# A helical minibinder on the N-terminal region of HigA-2

The binder covers a mostly helical surface near the N terminus of the bacterial antitoxin HigA-2, where leucine, isoleucine, valine and methionine side chains lie among arginines and acidic residues. It is an 85-residue minibinder that meets this surface with two helices.

Target sequence: MTRKKRNSRILQEVHEMASDLHRIGLIDKRRMREFDALCHLDVHEMPPQKIKSLRQQARVSQAVFAALLNTSVSTVQKWEIGDKKPSGPSLKLLNLIERKGLEAVL

Starting binder: SDKEEKEELEELKEILEFAVRDAAEILAKAEANDDGDDDSLKSDLKKVKRKLSKILASLEEVEDVLREFRRELRRERRRRRRRRR

A model of the two together, with the target as the first chain:
Amino acid sequence: MTRKKRNSRILQEVHEMASDLHRIGLIDKRRMREFDALCHLDVHEMPPQKIKSLRQQARVSQAVFAALLNTSVSTVQKWEIGDKKPSGPSLKLLNLIERKGLEAVL
Amino acid sequence: SDKEEKEELEELKEILEFAVRDAAEILAKAEANDDGDDDSLKSDLKKVKRKLSKILASLEEVEDVLREFRRELRRERRRRRRRRR
């Protein structure tokens, strides 16, 4: 189901710009995958246990995980105990990590 | 629902803001390092700048929709208060 034609059009515009940046060598493959995740998503909510599992499988601290996701340590802590749900870019990046591993955001 | 739609639009706004800032920073670095010798790079950078301009316009569009959405919610709250005695 198409949610909104406007939102899909706008996300396609972002993806096309990112693709150009990648083609001309200004962003690398890892960065391009981040834009892929932001723009074209089978995005599902991520329960606290799954978020913690992704971080532990990657063998990083909450502080390192927060830095990789461009968020605060406090936010990661709240996600893992269920006091806050990830949304927006964070949720999309977590979905990317689940599918392709932490390397996709390094 | 109206709450879900607002949340989706706010999420879209965050994505656009991230993309605009990231792309502007990348372009600024690329232009600072450009010797001016590469016509192909100049052409590519102009193309990306045009796309960034379209994305900036899209961000303004999303901000306008969010402002109107917030005004409509305030009007709806006033109508509900008038129906109650």

All structures and effects described here come from a structure prediction model rather than measurement, and real binding may differ. Each step applies a set of mutations to the incumbent, the best design so far. Residues of HigA-2 are marked "target", and all others belong to the binder.

## Helix 1 and the nearby end of helix 2

Step 1, L12V/D22V/N33A, is predicted to destabilize the complex severely. In the incumbent, L12 rests against target N7, I10 and L11, D22 forms a salt bridge with target R31, and N33 has no steady partner. Valine shortens the reach at 12 and removes the charge at 22. The model cannot place this variant with confidence, so its contacts are unknown.

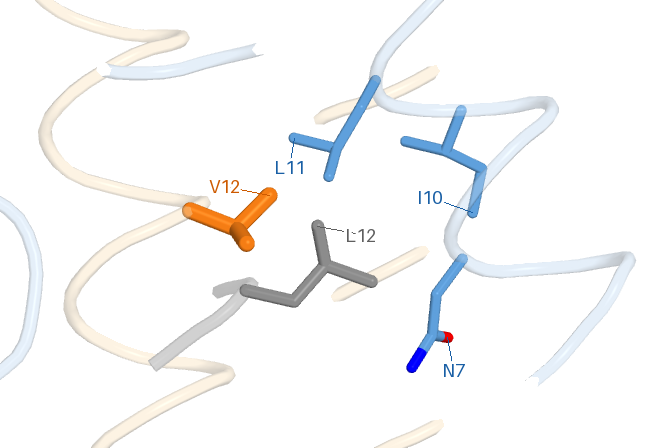
L12V overlaid on the incumbent's pose near target N7, I10 and L11, with the old side chain gray, the new one orange and target residues blue. Dashes in these pictures mark polar contacts in a single prediction; a bond that most other predictions lack is treated as absent in the text.

Step 2 introduces L9K/E14K/A23R, and the variant is far less likely to bind, by the model. L9 only grazes target R6 and N7, E14 has no stable contact, and A23 sits against target M17. No reliable pose emerges. A long, charged arginine may fit poorly where alanine meets methionine, and all three mutations add positive charge toward an arginine-rich surface.

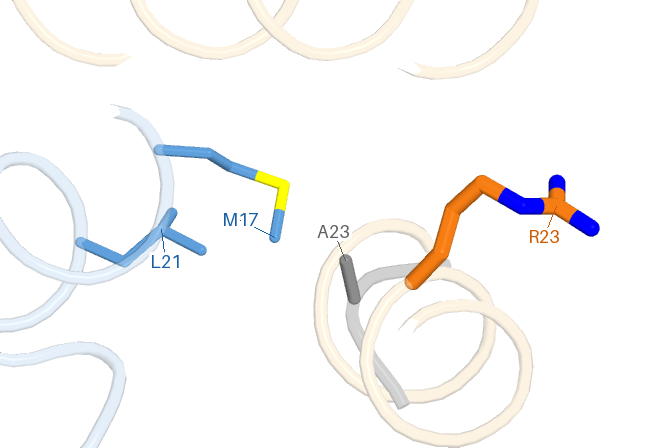
A23R beside target M17 and L21.

In step 3, L9E/F18D/S58E/E61D is predicted to be strongly deleterious. Aspartate replaces the F18 ring that lies on target L38. On helix 2, S58 contacts target I10 and hydrogen-bonds to target E13, while E61 leans on target R6 and pairs with target R9. The variant's placement is uncertain, but trading a hydrophobic contact for a charge at 18 is a plausible cost.

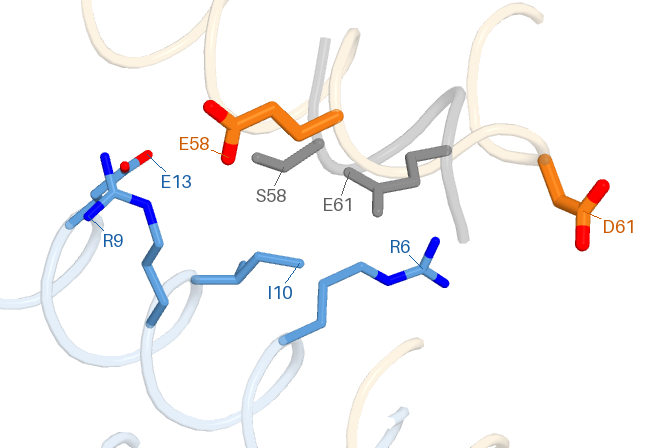
S58E and E61D with target R6, R9, I10 and E13.

E5R/E11V/F18Y, in step 4, is predicted to diminish binding. Y18 keeps the contact with target L38, and V11 gives up a marginal touch on target K92. The new R5 lies against target R3, bringing two positive charges together. On helix 2, S58 loses its hydrogen bond and E61 loses target R6 and R9. Charge repulsion may contribute, though its effect is not isolated.

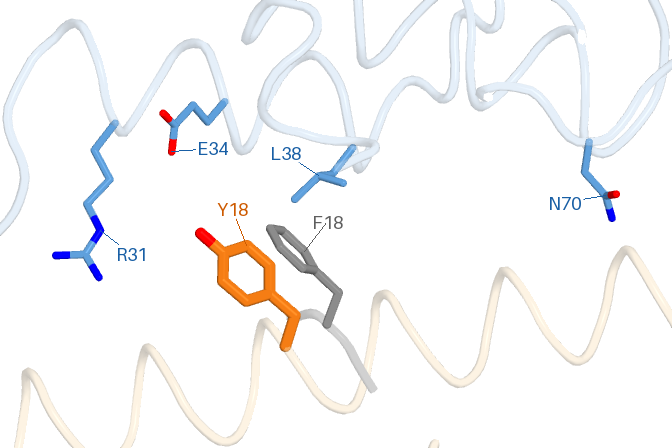
F18Y among target R31, E34, L38 and N70.

For step 5, I15V/A19V/A23P/S58E, the prediction is a large loss of stability in the complex. Shortening I15 leaves only glancing contact with target L11 and L38. V19 gains packing on target V14, F35 and L38, and P23 adds target L21 and F35 to its contact with target M17, but proline tends to disrupt a helix.

E58 takes over the salt bridge to target R9 from E61 and sits near the like-charged target E13, which now pairs with K54. The added contacts evidently do not offset the costs.

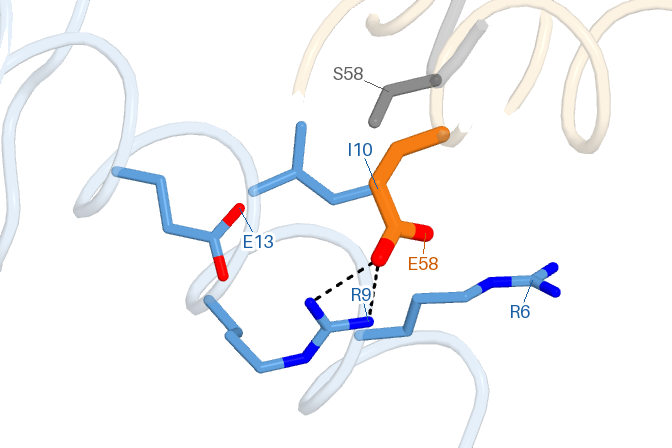
S58E near target R6, R9, I10 and E13.

Step 6 tries L9I/E14W/I26Q, which is predicted to diminish binding sharply and yields no dependable pose. Positions 9 and 14 contribute little contact in the incumbent, whereas I26 nestles against target L21 and L26. A polar glutamine may suit those leucines poorly, although the bulky tryptophan could also matter.

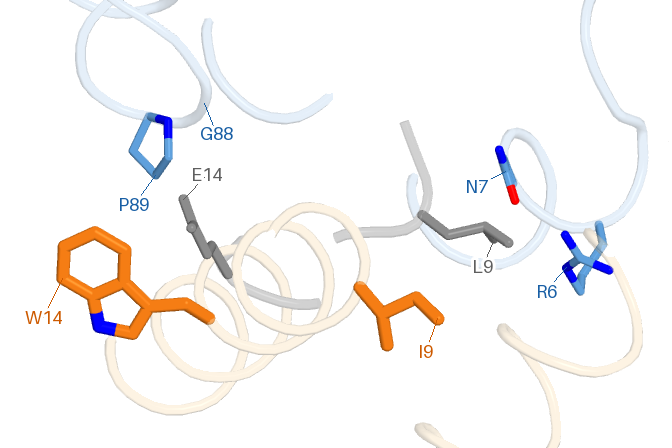
E14W and L9I overlaid on the incumbent's pose, with target R6, N7, G88 and P89.

With E5D/I15Y/L16F in step 7, the binder is much less likely to bind, by the model. E5 has no steady contact, but I15 fits against target L11 and L38, and L16 against target I10. The new arrangement is unresolved. Two neighboring aromatic rings may be too bulky for space that aliphatic side chains already fill.

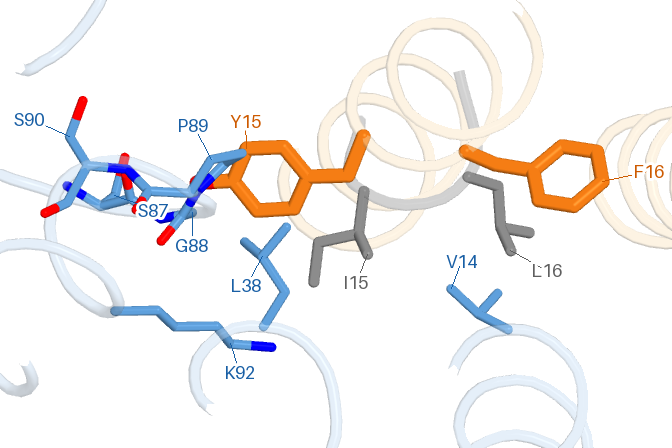
I15Y and L16F overlaid on the incumbent's pose, near target V14, L38, P89 and K92.

## Helix 2 along the target's first helix

Step 8, D22F/D44P/I55M/E61T, is predicted to be highly deleterious. It removes the acids that pair with target R31, R23 and R9, puts a proline into helix 2, and replaces I55, which lies across target E13, V14 and M17. With no trustworthy pose, lost charge pairing cannot be separated from helix distortion.

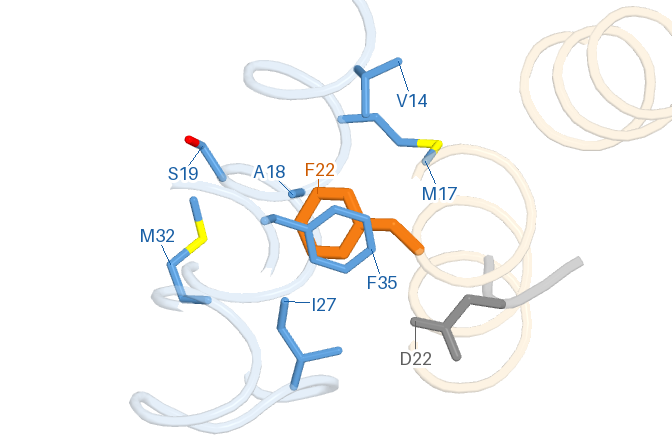
D22F overlaid on the incumbent's pose, with target residues including V14, M17, I27 and F35.

The mutations of step 9, L9F/L16M/I55P/E61S, are predicted to destabilize the complex greatly. They alter the L16 contact with target I10 and remove the acid facing target R9. The model settles on no clear pose. Proline at 55 is a likely liability, since it breaks backbone hydrogen bonding where helix 2 crosses target V14 and M17.

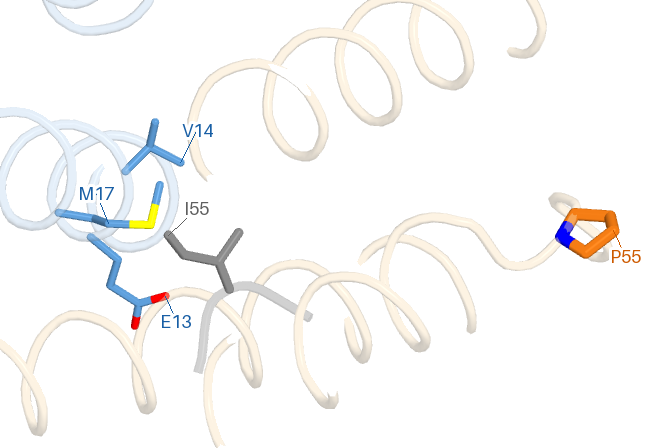
I55P overlaid on the incumbent's pose beside target E13, V14 and M17.

Step 10 makes K47L/V48I/I55N/L59F, and predicted binding is greatly diminished. K47L removes a positive charge near target R23, V48I enlarges a side chain touching target L21, and I55N makes a central contact polar. L59 has no steady target partner. The variant cannot be placed reliably, and the old contacts do not single out a cause.

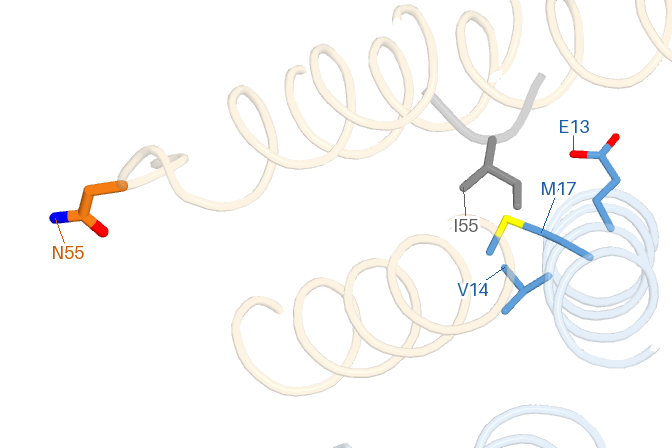
I55N overlaid on the incumbent's pose at target E13, V14 and M17.

In step 11, D22G/K47L/L52G/E61I leaves the binder far less likely to bind, by the model. The acids facing target R31 and R9 disappear, as does the L52 side chain that covers target M17. No convincing pose remains. Glycine offers almost no packing and favors helices poorly, so placing one in each helix may also loosen the fold.

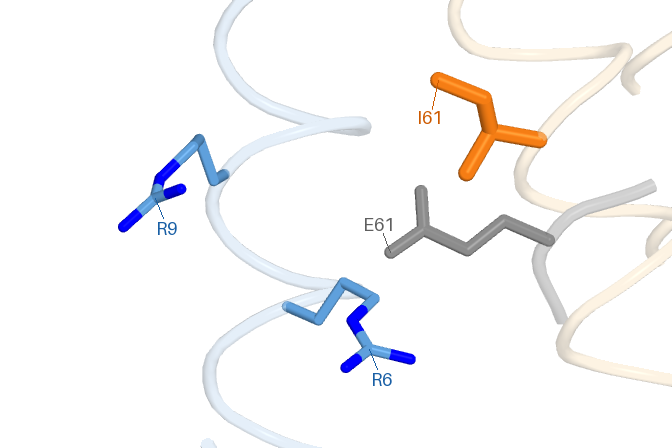
E61I next to target R6 and R9.

Step 12, V48I/L56R/V65L, is predicted to stabilize the complex. Where V48 packs only against target L21, I48 also reaches target D20 and I24. L65 turns a faint touch on target R6 into packing, and position 56 stays without steady contact. E61 slips off target R6 and K51 packs less on target D20, though both keep their salt bridges.

Slightly larger aliphatic side chains at 48 and 65 probably fill spare room at the two ends of the helix 2 contact. This variant becomes the incumbent, and all three mutations carry forward.

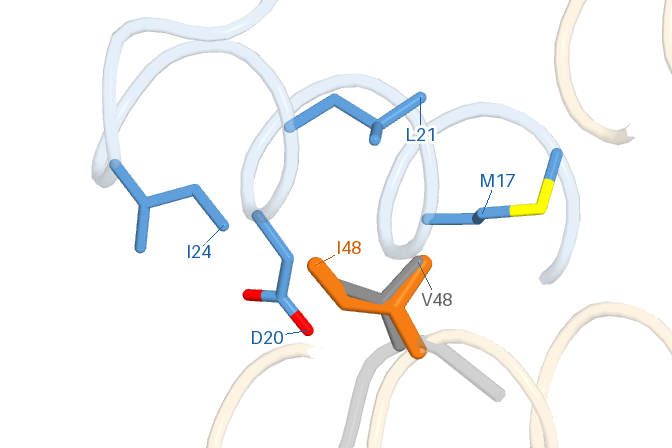
V48I with target M17, D20, L21 and I24.

## The middle of the interface and its polar rim

Against the new incumbent, step 13, L9Q/A19W/R21N/K51R, is predicted to be markedly deleterious. L9 and R21 have little or no target contact. A19 now sits against target V14, and K51 lies along target M17 while pairing with target D20. The variant's pose is uncertain. Arginine preserves the charge at 51, so crowding by tryptophan at 19 seems the likelier problem.

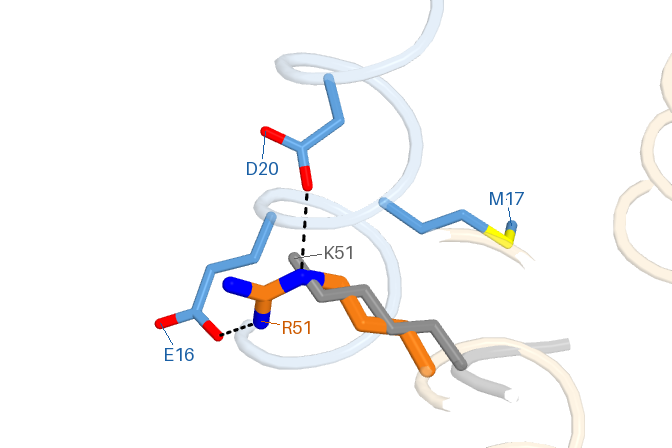
K51R near target E16, M17 and D20.

S1E/E8Q/E14I/L45M, in step 14, is less likely to bind, by the model. Neutral Q8 loses the salt bridge to target R3 and only brushes target N7, while position 1 loses its faint contact with that arginine. I14 finds no partner, and M45 remains marginal near target I24 and L26. L27 and L41 gain packing on target L21 and I24, respectively, but the lost charge pair may outweigh it.

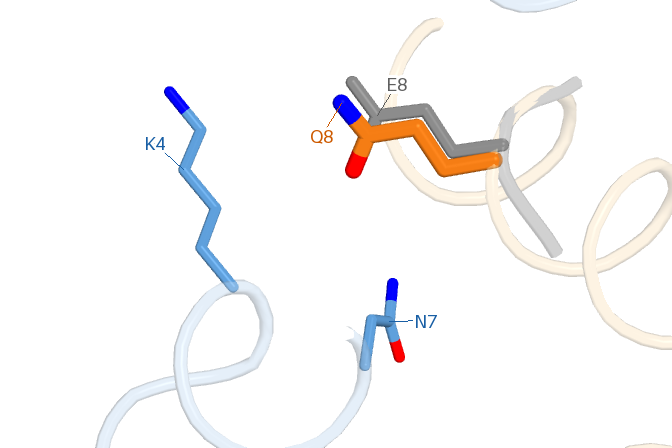
E8Q near target K4 and N7, with the earlier binder overlaid on the new pose.

Step 15 brings E8I/K51L/K54N/L65F, with a steep predicted fall in binding. It removes the salt bridges from E8 to target R3 and from K51 to target D20. It also replaces K54, which skims target E13, and puts a ring where L65 meets target R6. No pose is well supported, but hydrophobic substitutes plausibly leave the target's charges without partners.

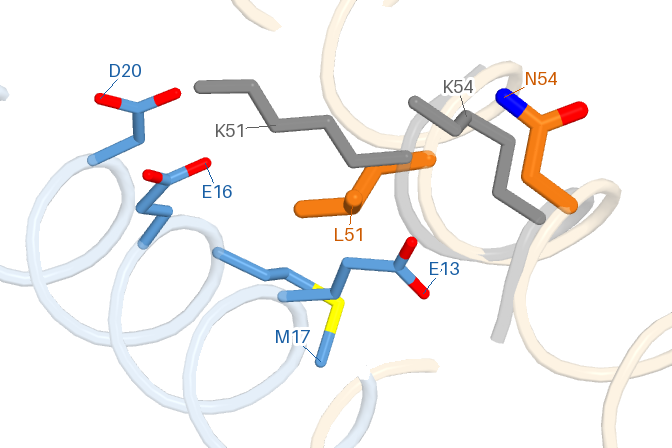
K51L and K54N overlaid on the incumbent's pose, with target E13, E16, M17 and D20.

In step 16, E11R/D34G/I55N is predicted to destabilize the complex substantially. E11 lies at the fringe of target K92, where arginine would bring a like charge, and D34 is a loop residue without steady target contact. Asparagine again replaces the isoleucine over target E13, V14 and M17. The variant has no reliable placement, and the cause remains open.

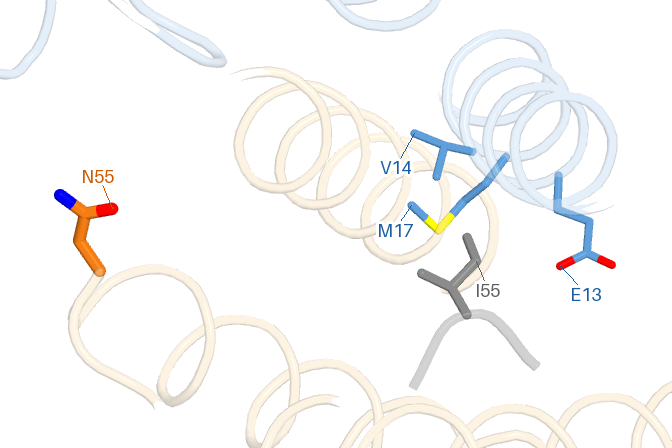
I55N overlaid on the incumbent's pose, facing target E13, V14 and M17.

Step 17, I15K/L45I/S58T, is predicted to be deleterious. K15 still packs against target L11 and L38, but brings a charge to these leucines. T58 keeps target I10 and loses the hydrogen bond to target E13, from which I55 also withdraws. I45 drops its weak contacts. New packing by L27 on target L21 and I48 on target M17 apparently does not compensate.

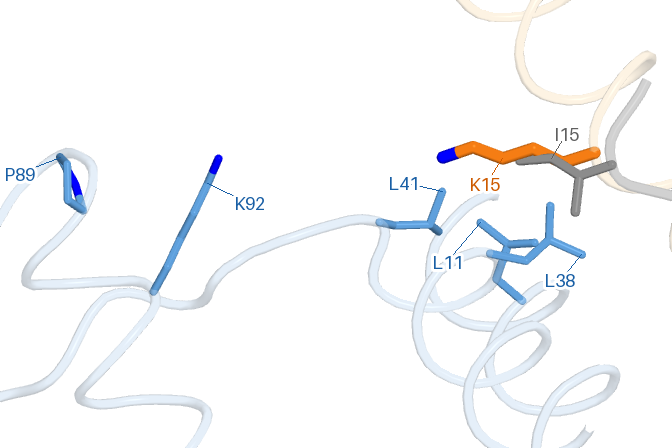
I15K among target L11, L38, L41, P89 and K92.

Step 18 combines D22V/I55N/S58N/E61D and is predicted to boost binding. N55 gives up target M17 but stays against target E13 and V14, adding a hydrogen bond to the backbone of target E13. N58 retains both the packing on target I10 and the hydrogen bond to target E13. V22 and D61 lose the salt bridges to target R31 and R9.

Along helix 1, L16 gains target V14, F18 gains target R31 and A19 gains target F35, while I26 leaves target L21 and A30 leaves target L26. The extra hydrogen bond and this repacking may explain the benefit. I55N, D22V and E61D each appear in earlier unfavorable sets, so their effects should be read in context. All four mutations are kept.

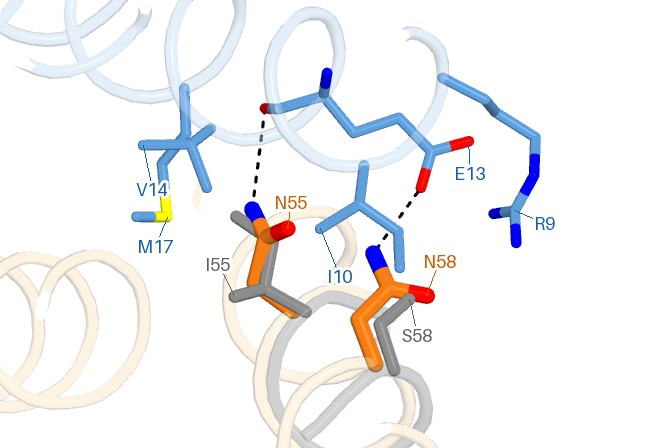
I55N and S58N with target R9, I10, E13, V14 and M17.

## What the HigA-2 surface favors

The best design overall comes from step 18. It carries D22V/V48I/I55N/L56R/S58N/E61D/V65L and is more likely to bind than the start, by the model, with a confidently predicted interface.

Final binder: SDKEEKEELEELKEILEFAVRVAAEILAKAEANDDGDDDSLKSDLKKIKRKLSKNRANLEDVEDLLREFRRELRRERRRRRRRRR

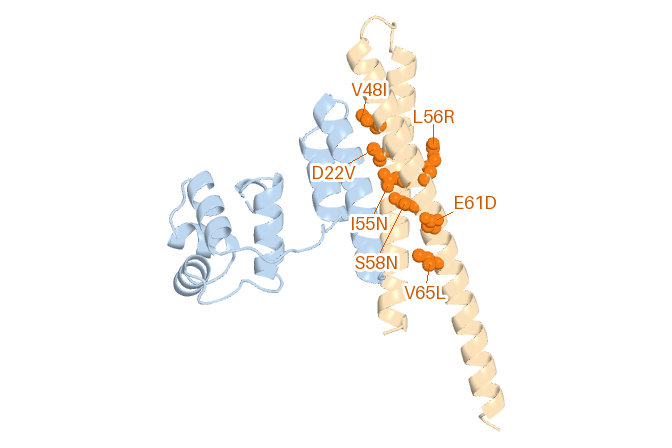
The final complex, with the target pale blue, the binder pale orange and side chains that differ from the start as orange spheres.

The predictions favor a hydrophobic face on helix 1. Aliphatic L12, I15 and L16 cover target I10, L11, V14 and L38, aromatic F18 lies on target R31, F35 and L38, and I26 meets target L26. Small side chains suit 19, against target V14 and F35, and 23, against target M17. On helix 2, medium aliphatic residues fit at 48 by target L21 and I24, at 52 by target M17, and at 65 by target R6.

Around this core, the model favors neutral hydrogen-bonding groups near target E13, supplied by N55 and N58. It also favors an acid near target R3 (E5 in the final pose, E8 earlier), an acid at 44 for target R23, and a long basic residue at 51 for target D20. The salt bridges from 22 and 61 appear dispensable.

Because the mutations come in groups, the cautions are inferences. The predictions weigh against proline or glycine in the contacting helices, bulky rings at 15, 16 and 19, shorter side chains at 12 and 15, charges at 15, 18 and 23, and like charges facing target R3 or E13.